Designing a minibinder against a Fic family protein

The surface covered by the binder is a largely helical face of a Fic family protein from the Rhizobium/Agrobacterium group, together with the strands and loops at one edge. It has a nonpolar middle, bordered by charged and polar side chains.

The target sequence: MMADVYRSWYRPLRHEGLFHWHSMLMAGNRYIETVGAYRTHEDAMQIVSGRLDKPTIHFEAPPSRQVTDEMETFIAWFNQSGPNGQTSLQALTRAAVGHLYFESIHPFEDGNGRIGRALAEKSRRKT

The starting binder, 63 residues in three helices: MDDTIEEFISEMAKAINQLPPHVQEKAKHKLKPAVEIFKEIDDDDEDVEEVLLELLIYFFRFY

Folding the sequences together gives this model.
């Protein structure tokens, strides 16, 4: 589990690294169509609320067509906030904010929580 | 040790300001309930920073 995070902790984050993690986590999963790549279909975005009698404020991820651009911005931020970046943050702060930012994009069809945790571990290793 | 939690919250605010504006609004909304719980944490423990991280991961998850 941590071996791949350990091997990648000293490298900049890239789309391909995230795709690799997703492929490893989703190996053998027959319930999702897109493995090792960002989501492309938006059918899951409309199940945000099953009841409309009492609407609550809920957070919506970007449409799938925007995911690549949102992830480009996230990746740039993640790398700039690292210990050698121009806007470096303390490792704990970077881990927490990076997890939140990644989850707000929700770039994969499934497995976002586990990948978000792996990113939090990656950001903490330089403390 | 009261300073440790306050410093962490201040550092979170600084980090949130680095994010795009539409993400900042989501982050502030998610952070508010977590901050109230953080103020109740006993910070005598050496592990307080690990506890704060785990709570943030819990509160920042999407259901």

All structures and binding outcomes here come from prediction, and none has been measured. Each step makes one or more replacements in the binder and is compared with the incumbent, the best design up to that point.

Step 1 is Y63N, at the binder's C-terminus, where the tyrosine has no steady contact with the target. Predicted affinity is essentially unchanged, and the starting design stays. The asparagine finds no lasting partner either, so there seems to be little at stake in this pose.

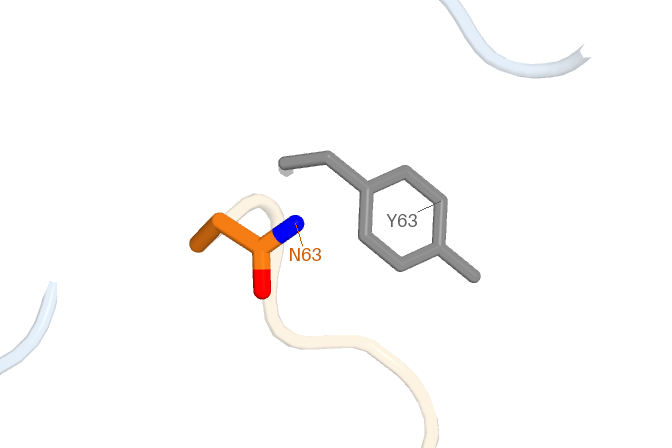
Y63N, with the old side chain gray and the new one orange; target residues, blue in these close-ups, are too distant to be drawn here. Here and below, any dashes link polar atoms that lie close in one sampled model; the text goes by what most predictions agree on, which may be fewer bonds.

Step 2, K30M, changes a helix 2 lysine that only grazes target F59 and L100. The result is a better predicted binder and becomes the incumbent. Methionine settles against target H58, F59, L100 and S104, and the neighboring binder L31 now reaches target L100. A flexible, uncharged chain probably suits this mostly nonpolar patch better than one with a charged tip.

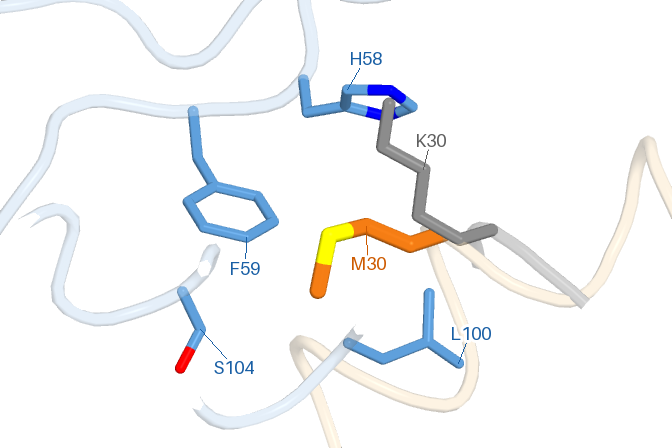
K30M beside target H58, F59, L100 and S104.

In step 3, E50A removes a helix 3 glutamate that forms a salt bridge with target R124. The predicted effect is negative, so the glutamate stays. Alanine makes no steady contact, and the binder's tail also loses its hydrogen bonds to target G50. The missing charge pair is the simplest explanation.

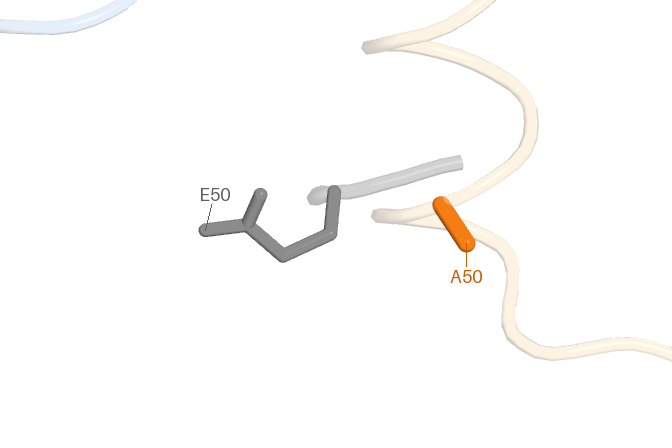
E50A, with the old binder laid onto the new pose and no target residue near enough to draw.

Next door, the binder's E49 rests against target L92, and step 4 tries E49W. This is expected to reduce affinity and is dropped. Tryptophan still touches target L92, but the pose shifts, separating binder M12 from target A96 and binder M30 from target H58. The large ring may fit only by displacing the binder.

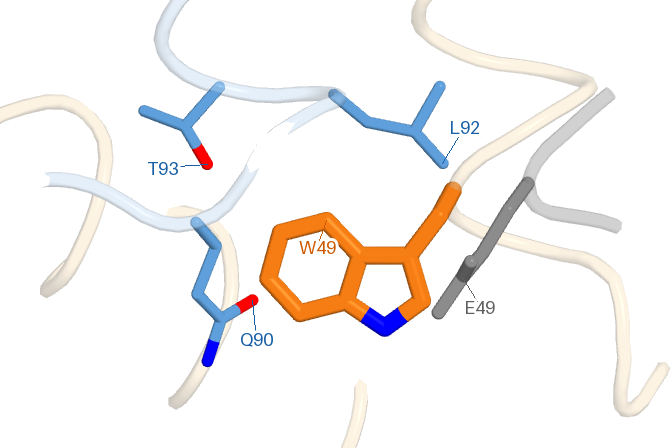
E49W near target Q90, L92 and T93.

Step 5 makes F62N in the binder's tail, where the phenylalanine lies against target I47, S49 and E103. The variant is a poorer predicted binder and is set aside. Asparagine merely brushes target V48 and G50, and binder R61 loses its backbone hydrogen bond to target G50. The ring probably helps hold the tail against the strand in a way that a small amide cannot.

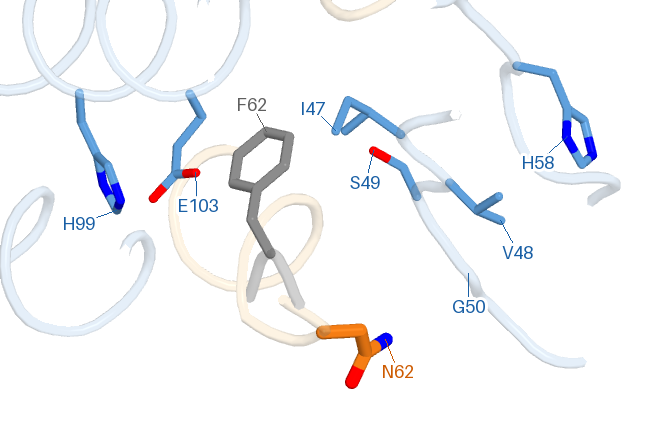
F62N with target I47, V48, S49, G50, H58, H99 and E103.

Step 6 turns to helix 1 with F8D, replacing a ring that leans on target L92. It is predicted to be very harmful, and the incumbent stands. The binder can no longer be placed with confidence, so there are no new contacts to interpret. This position likely needs to be nonpolar, whether for the interface or for the binder's own fold.

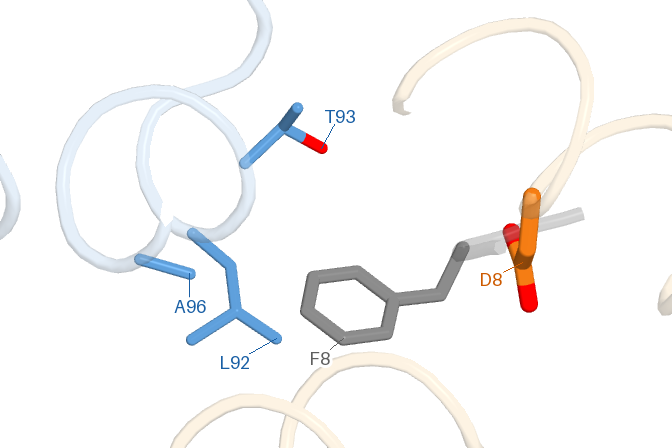
F8D near target L92, T93 and A96.

Step 7 is Y58D, at a helix 3 tyrosine with no consistent target contact. The replacement is expected to enhance affinity and is carried forward. Aspartate forms a salt bridge with target R117, and binder E54 regains its own bridge to that arginine. A polar side chain plausibly suits this charged border better than an aromatic ring, though this step cannot show that the charge itself is responsible.

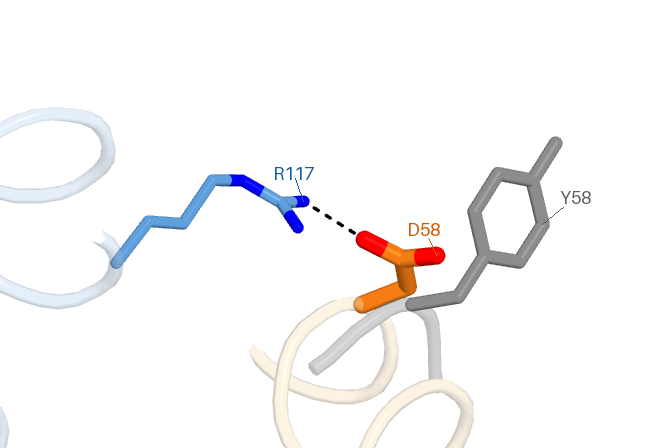
Y58D beside target R117.

Step 8 revisits the position with D58Q, exchanging the aspartate paired with target R117 for a neutral amide. The change is predicted to be harmless but no help, so aspartate remains. Glutamine hardly reaches the arginine. The salt bridge therefore looks dispensable, and the earlier gain may owe more to removing tyrosine.

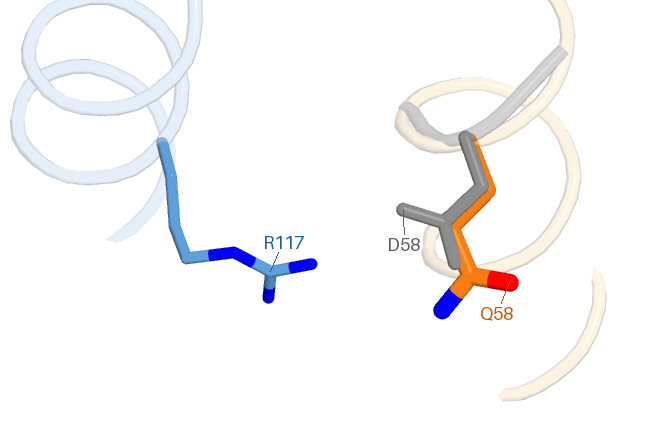
D58Q beside target R117.

In step 9, L56F enlarges a helix 3 leucine seated on target A96 and L100. In the prediction it scores below the incumbent, and leucine is retained. Phenylalanine touches the same residues, while binder F60 loses target I47 and H58, and binder R61 loses target V48. The extra bulk seems to gain little locally and to unsettle the end of the helix.

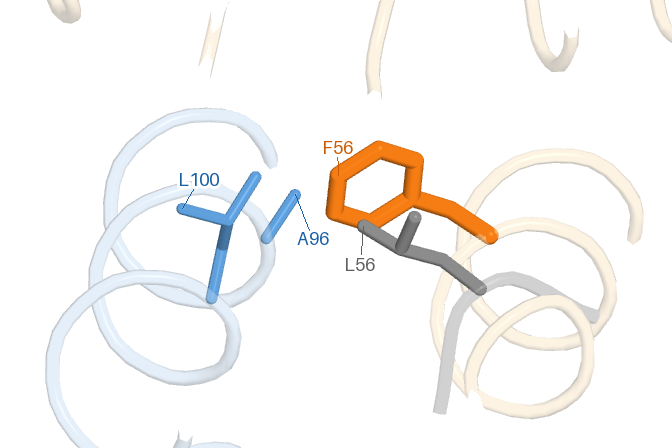
L56F against target A96 and L100.

Step 10, E11T, concerns a helix 1 glutamate in only glancing contact with target T93. The predicted effect is neutral, and the incumbent is kept. Threonine sits more firmly against target T93, while some contacts between the binder's C-terminal end and the target strand lapse. Position 11 appears to have some latitude.

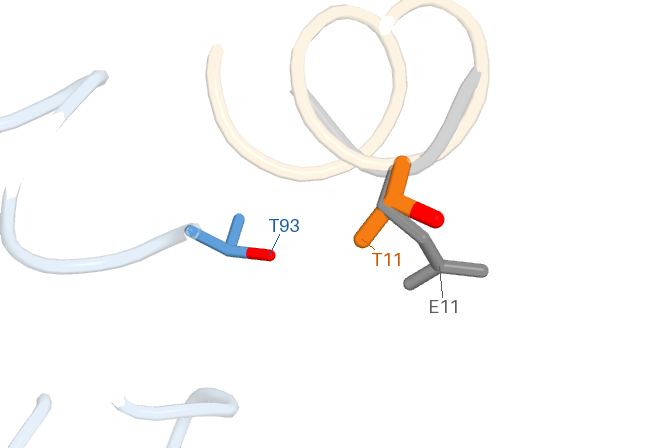
E11T next to target T93.

Step 11 introduces K26F in helix 2, where the lysine lies along target F59 and S104. This gives a poorer predicted binder, which is discarded. The ring adds target I47, L100 and E103 to those contacts, but the pose moves: binder M30 leaves target F59, and binder L53 leaves target A95 and A96. One residue's gain apparently comes at the expense of packing elsewhere.

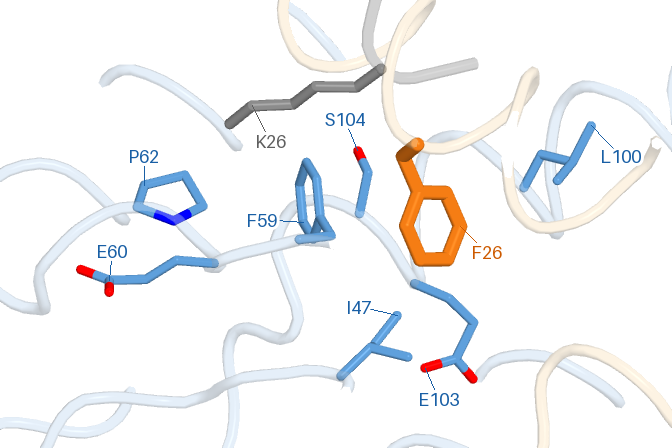
K26F among target I47, F59, E60, P62, L100, E103 and S104.

Step 12 combines K26T, F59L and F62N. Beforehand, binder K26 touches target F59 and S104, the binder's own F59 in helix 3 touches target S49, and binder F62 touches target I47, E103 and H106. Together the replacements are predicted to be harmful, and none is kept. Threonine preserves the lysine's contacts, leucine skims target V48, S49 and G50, and asparagine has no steady partner. F62N is a suspect, given step 5, but the combination cannot apportion blame.

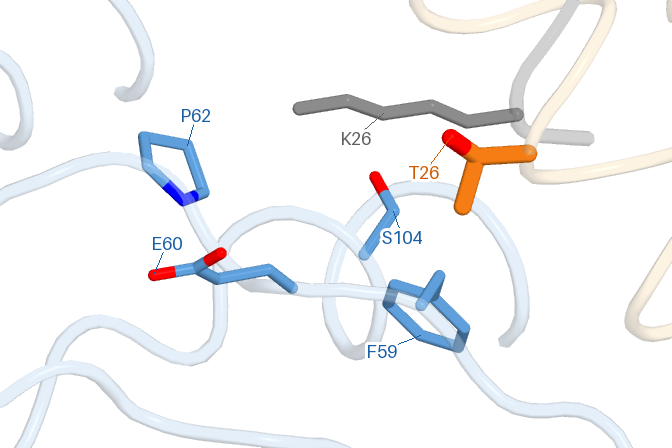
K26T, one of this step's replacements, with target F59, E60, P62 and S104.

Step 13 is M12R, at a helix 1 methionine that covers target A96 and V97. It is expected to reduce affinity sharply, so methionine stays. The prediction yields no reliable placement for the binder. Arginine would bring a charge onto small hydrophobic side chains that cannot compensate it, which is the likely trouble.

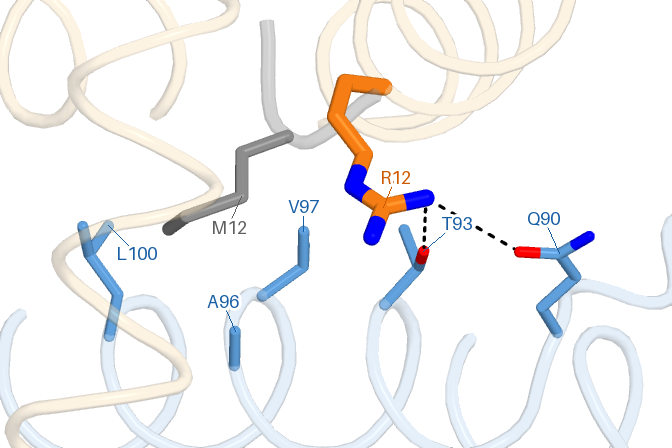
M12R near target Q90, T93, A96, V97 and L100.

At the end of helix 1, step 14 tries Q18K, where the glutamine by now makes only light contact with target W77, T87 and L89. The variant scores level with the incumbent in the prediction and does not displace it. Lysine has no persistent contact, which suggests that the glutamine contributes little.

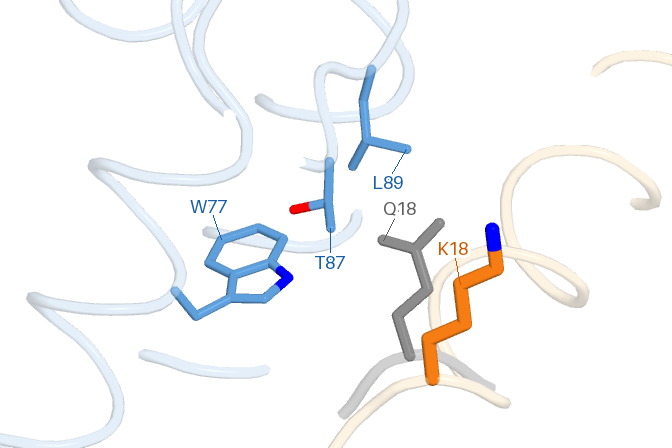
Q18K near target W77, T87 and L89.

Step 15 makes F59L alone, replacing the binder ring that rests on target S49. The predicted effect is positive, and this design takes over as incumbent. Leucine keeps the contact with target S49 and adds none, so the contacts do not explain the gain. It does suggest that this replacement was not the problem in step 12.

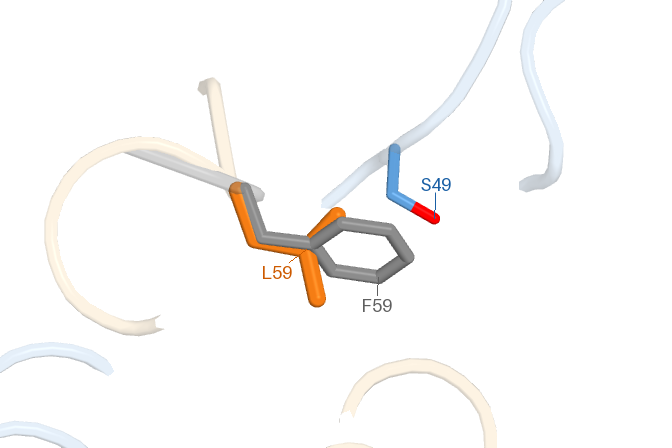
F59L in the binder, next to target S49.

Step 16, F60Y, adds a hydroxyl to the helix 3 ring that meets target I47, S49 and H58. The design is a much poorer predicted binder and is rejected. Tyrosine keeps the same partners, although binder L56 loses target A96 and binder P33 loses target H58. These changes hardly account for so large a drop; perhaps the hydroxyl is crowded or buried without a hydrogen bond.

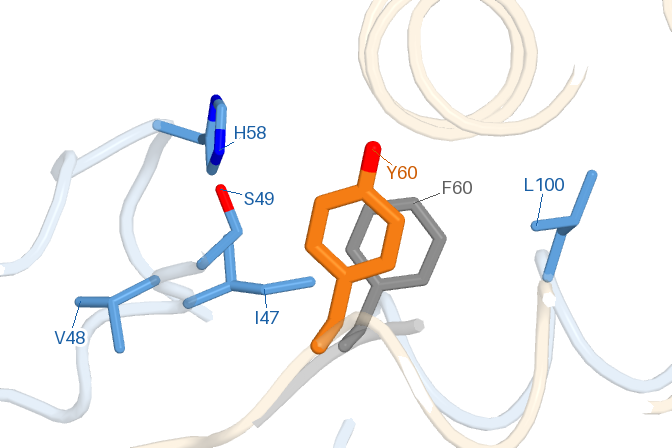
F60Y with target I47, V48, S49, H58 and L100.

Step 17 is F8Y, at the helix 1 phenylalanine on target L92. Its predicted effect is strongly negative, and phenylalanine is retained. Tyrosine still contacts the leucine, and binder Q18 gains hydrogen bonds, but binder M12 loses target A96 and binder H22 loses target E70. Taken with F8D, this suggests a position that tolerates polar groups badly, even when the ring is preserved.

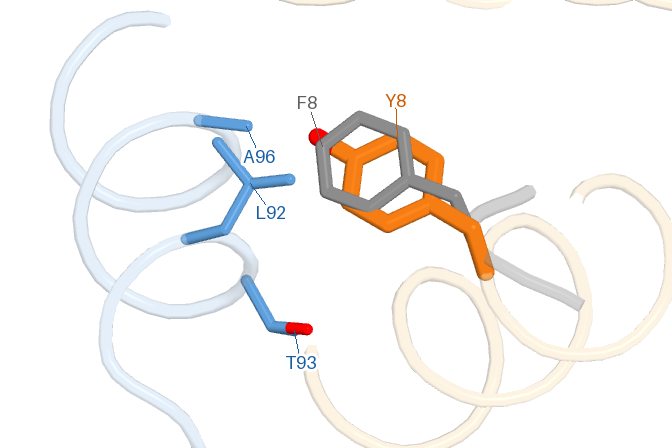
F8Y near target L92, T93 and A96.

In step 18, L55V shortens a helix 3 leucine that has no regular contact with the target. Predicted affinity stays about the same, as does the incumbent. Valine makes no steady contact either, consistent with a position outside the interface.

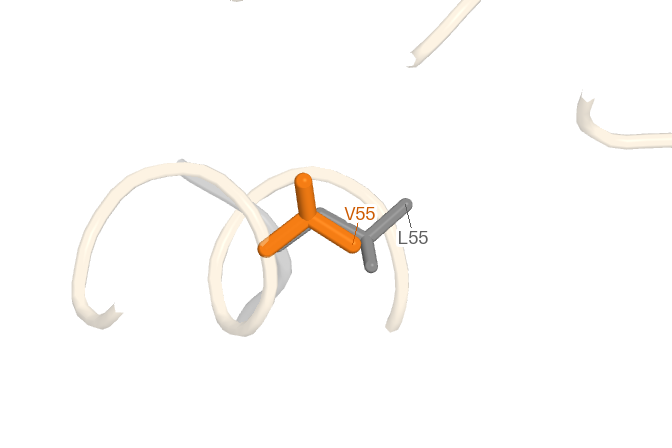
L55V, with no target residue close enough to be drawn.

Step 19 brings together M12I, A27N and Y63N. Binder M12 lies on target A96 and V97, and A27 in helix 2 just grazes target L100. Binder Y63 by this point rests on target V48 and shares a backbone hydrogen bond with target Q46. The combination is predicted to be helpful and is adopted.

Isoleucine keeps the methionine's nonpolar partners. Binder N27 lies against target L100 and hydrogen-bonds to the backbone of target Y101, while N63 bonds to the backbone of target V48 and touches V48 and H106. These small amides may help by satisfying exposed backbone groups, but no single replacement can take the credit. Y63N made no difference in step 1, though the tail sat differently then.

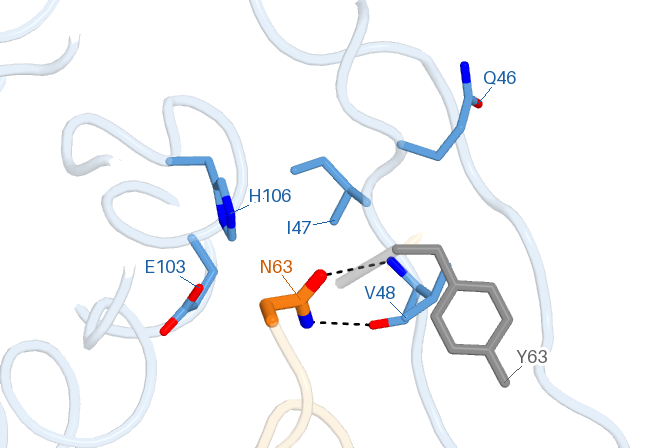
Y63N, with the old binder laid onto the new pose, near target Q46, I47, V48, E103 and H106.

That design is the best of the run. It carries M12I, A27N, K30M, Y58D, F59L and Y63N, has a confidently modelled interface, and is a far better predicted binder than the start.

Its sequence: MDDTIEEFISEIAKAINQLPPHVQEKNKHMLKPAVEIFKEIDDDDEDVEEVLLELLIDLFRFN

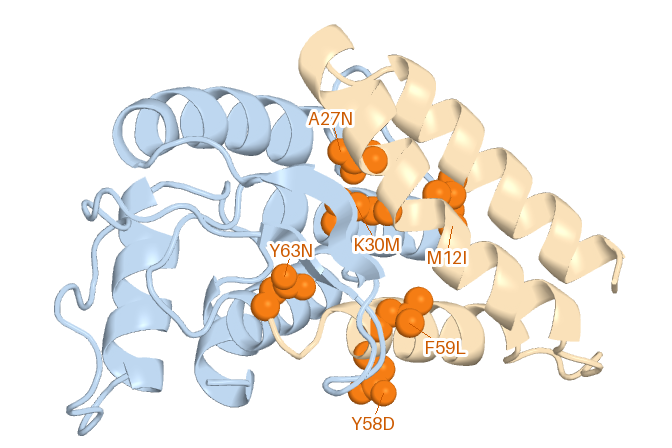
The final complex, with the target pale blue, the binder pale orange and the side chains that differ from the start as orange spheres.

What the predictions favor on this target is, first, well-fitted nonpolar cover for its L92, A96, V97 and L100. The binder supplies that with phenylalanine at 8, methionine or isoleucine at 12 and leucine at 56. Methionine at 30 bridges target L100 and F59, and phenylalanine at 60 links target L100 to the strand around V48 and S49. Nearby, the binder does better in the models with leucine than phenylalanine at 59, and with phenylalanine than asparagine at 62.

Around the border, the predictions favor glutamate at binder position 50, paired with target R124, and a polar side chain such as aspartate or glutamine at 58, although D58 keeps no steady salt bridge in the final model. Asparagines at 27 and 63 reach the target backbone, but are supported only as part of a combination. Binder positions 11, 18 and 55 tolerate the replacements tried.

The changes to avoid, on these predictions, are a charge at binder position 8 or 12, a hydroxyl on the ring at 8 or 60, and a bulky aromatic at 26, 49 or 56. Extra contact at one position is a poor trade when it pushes the rest of the binder off the target's nonpolar middle.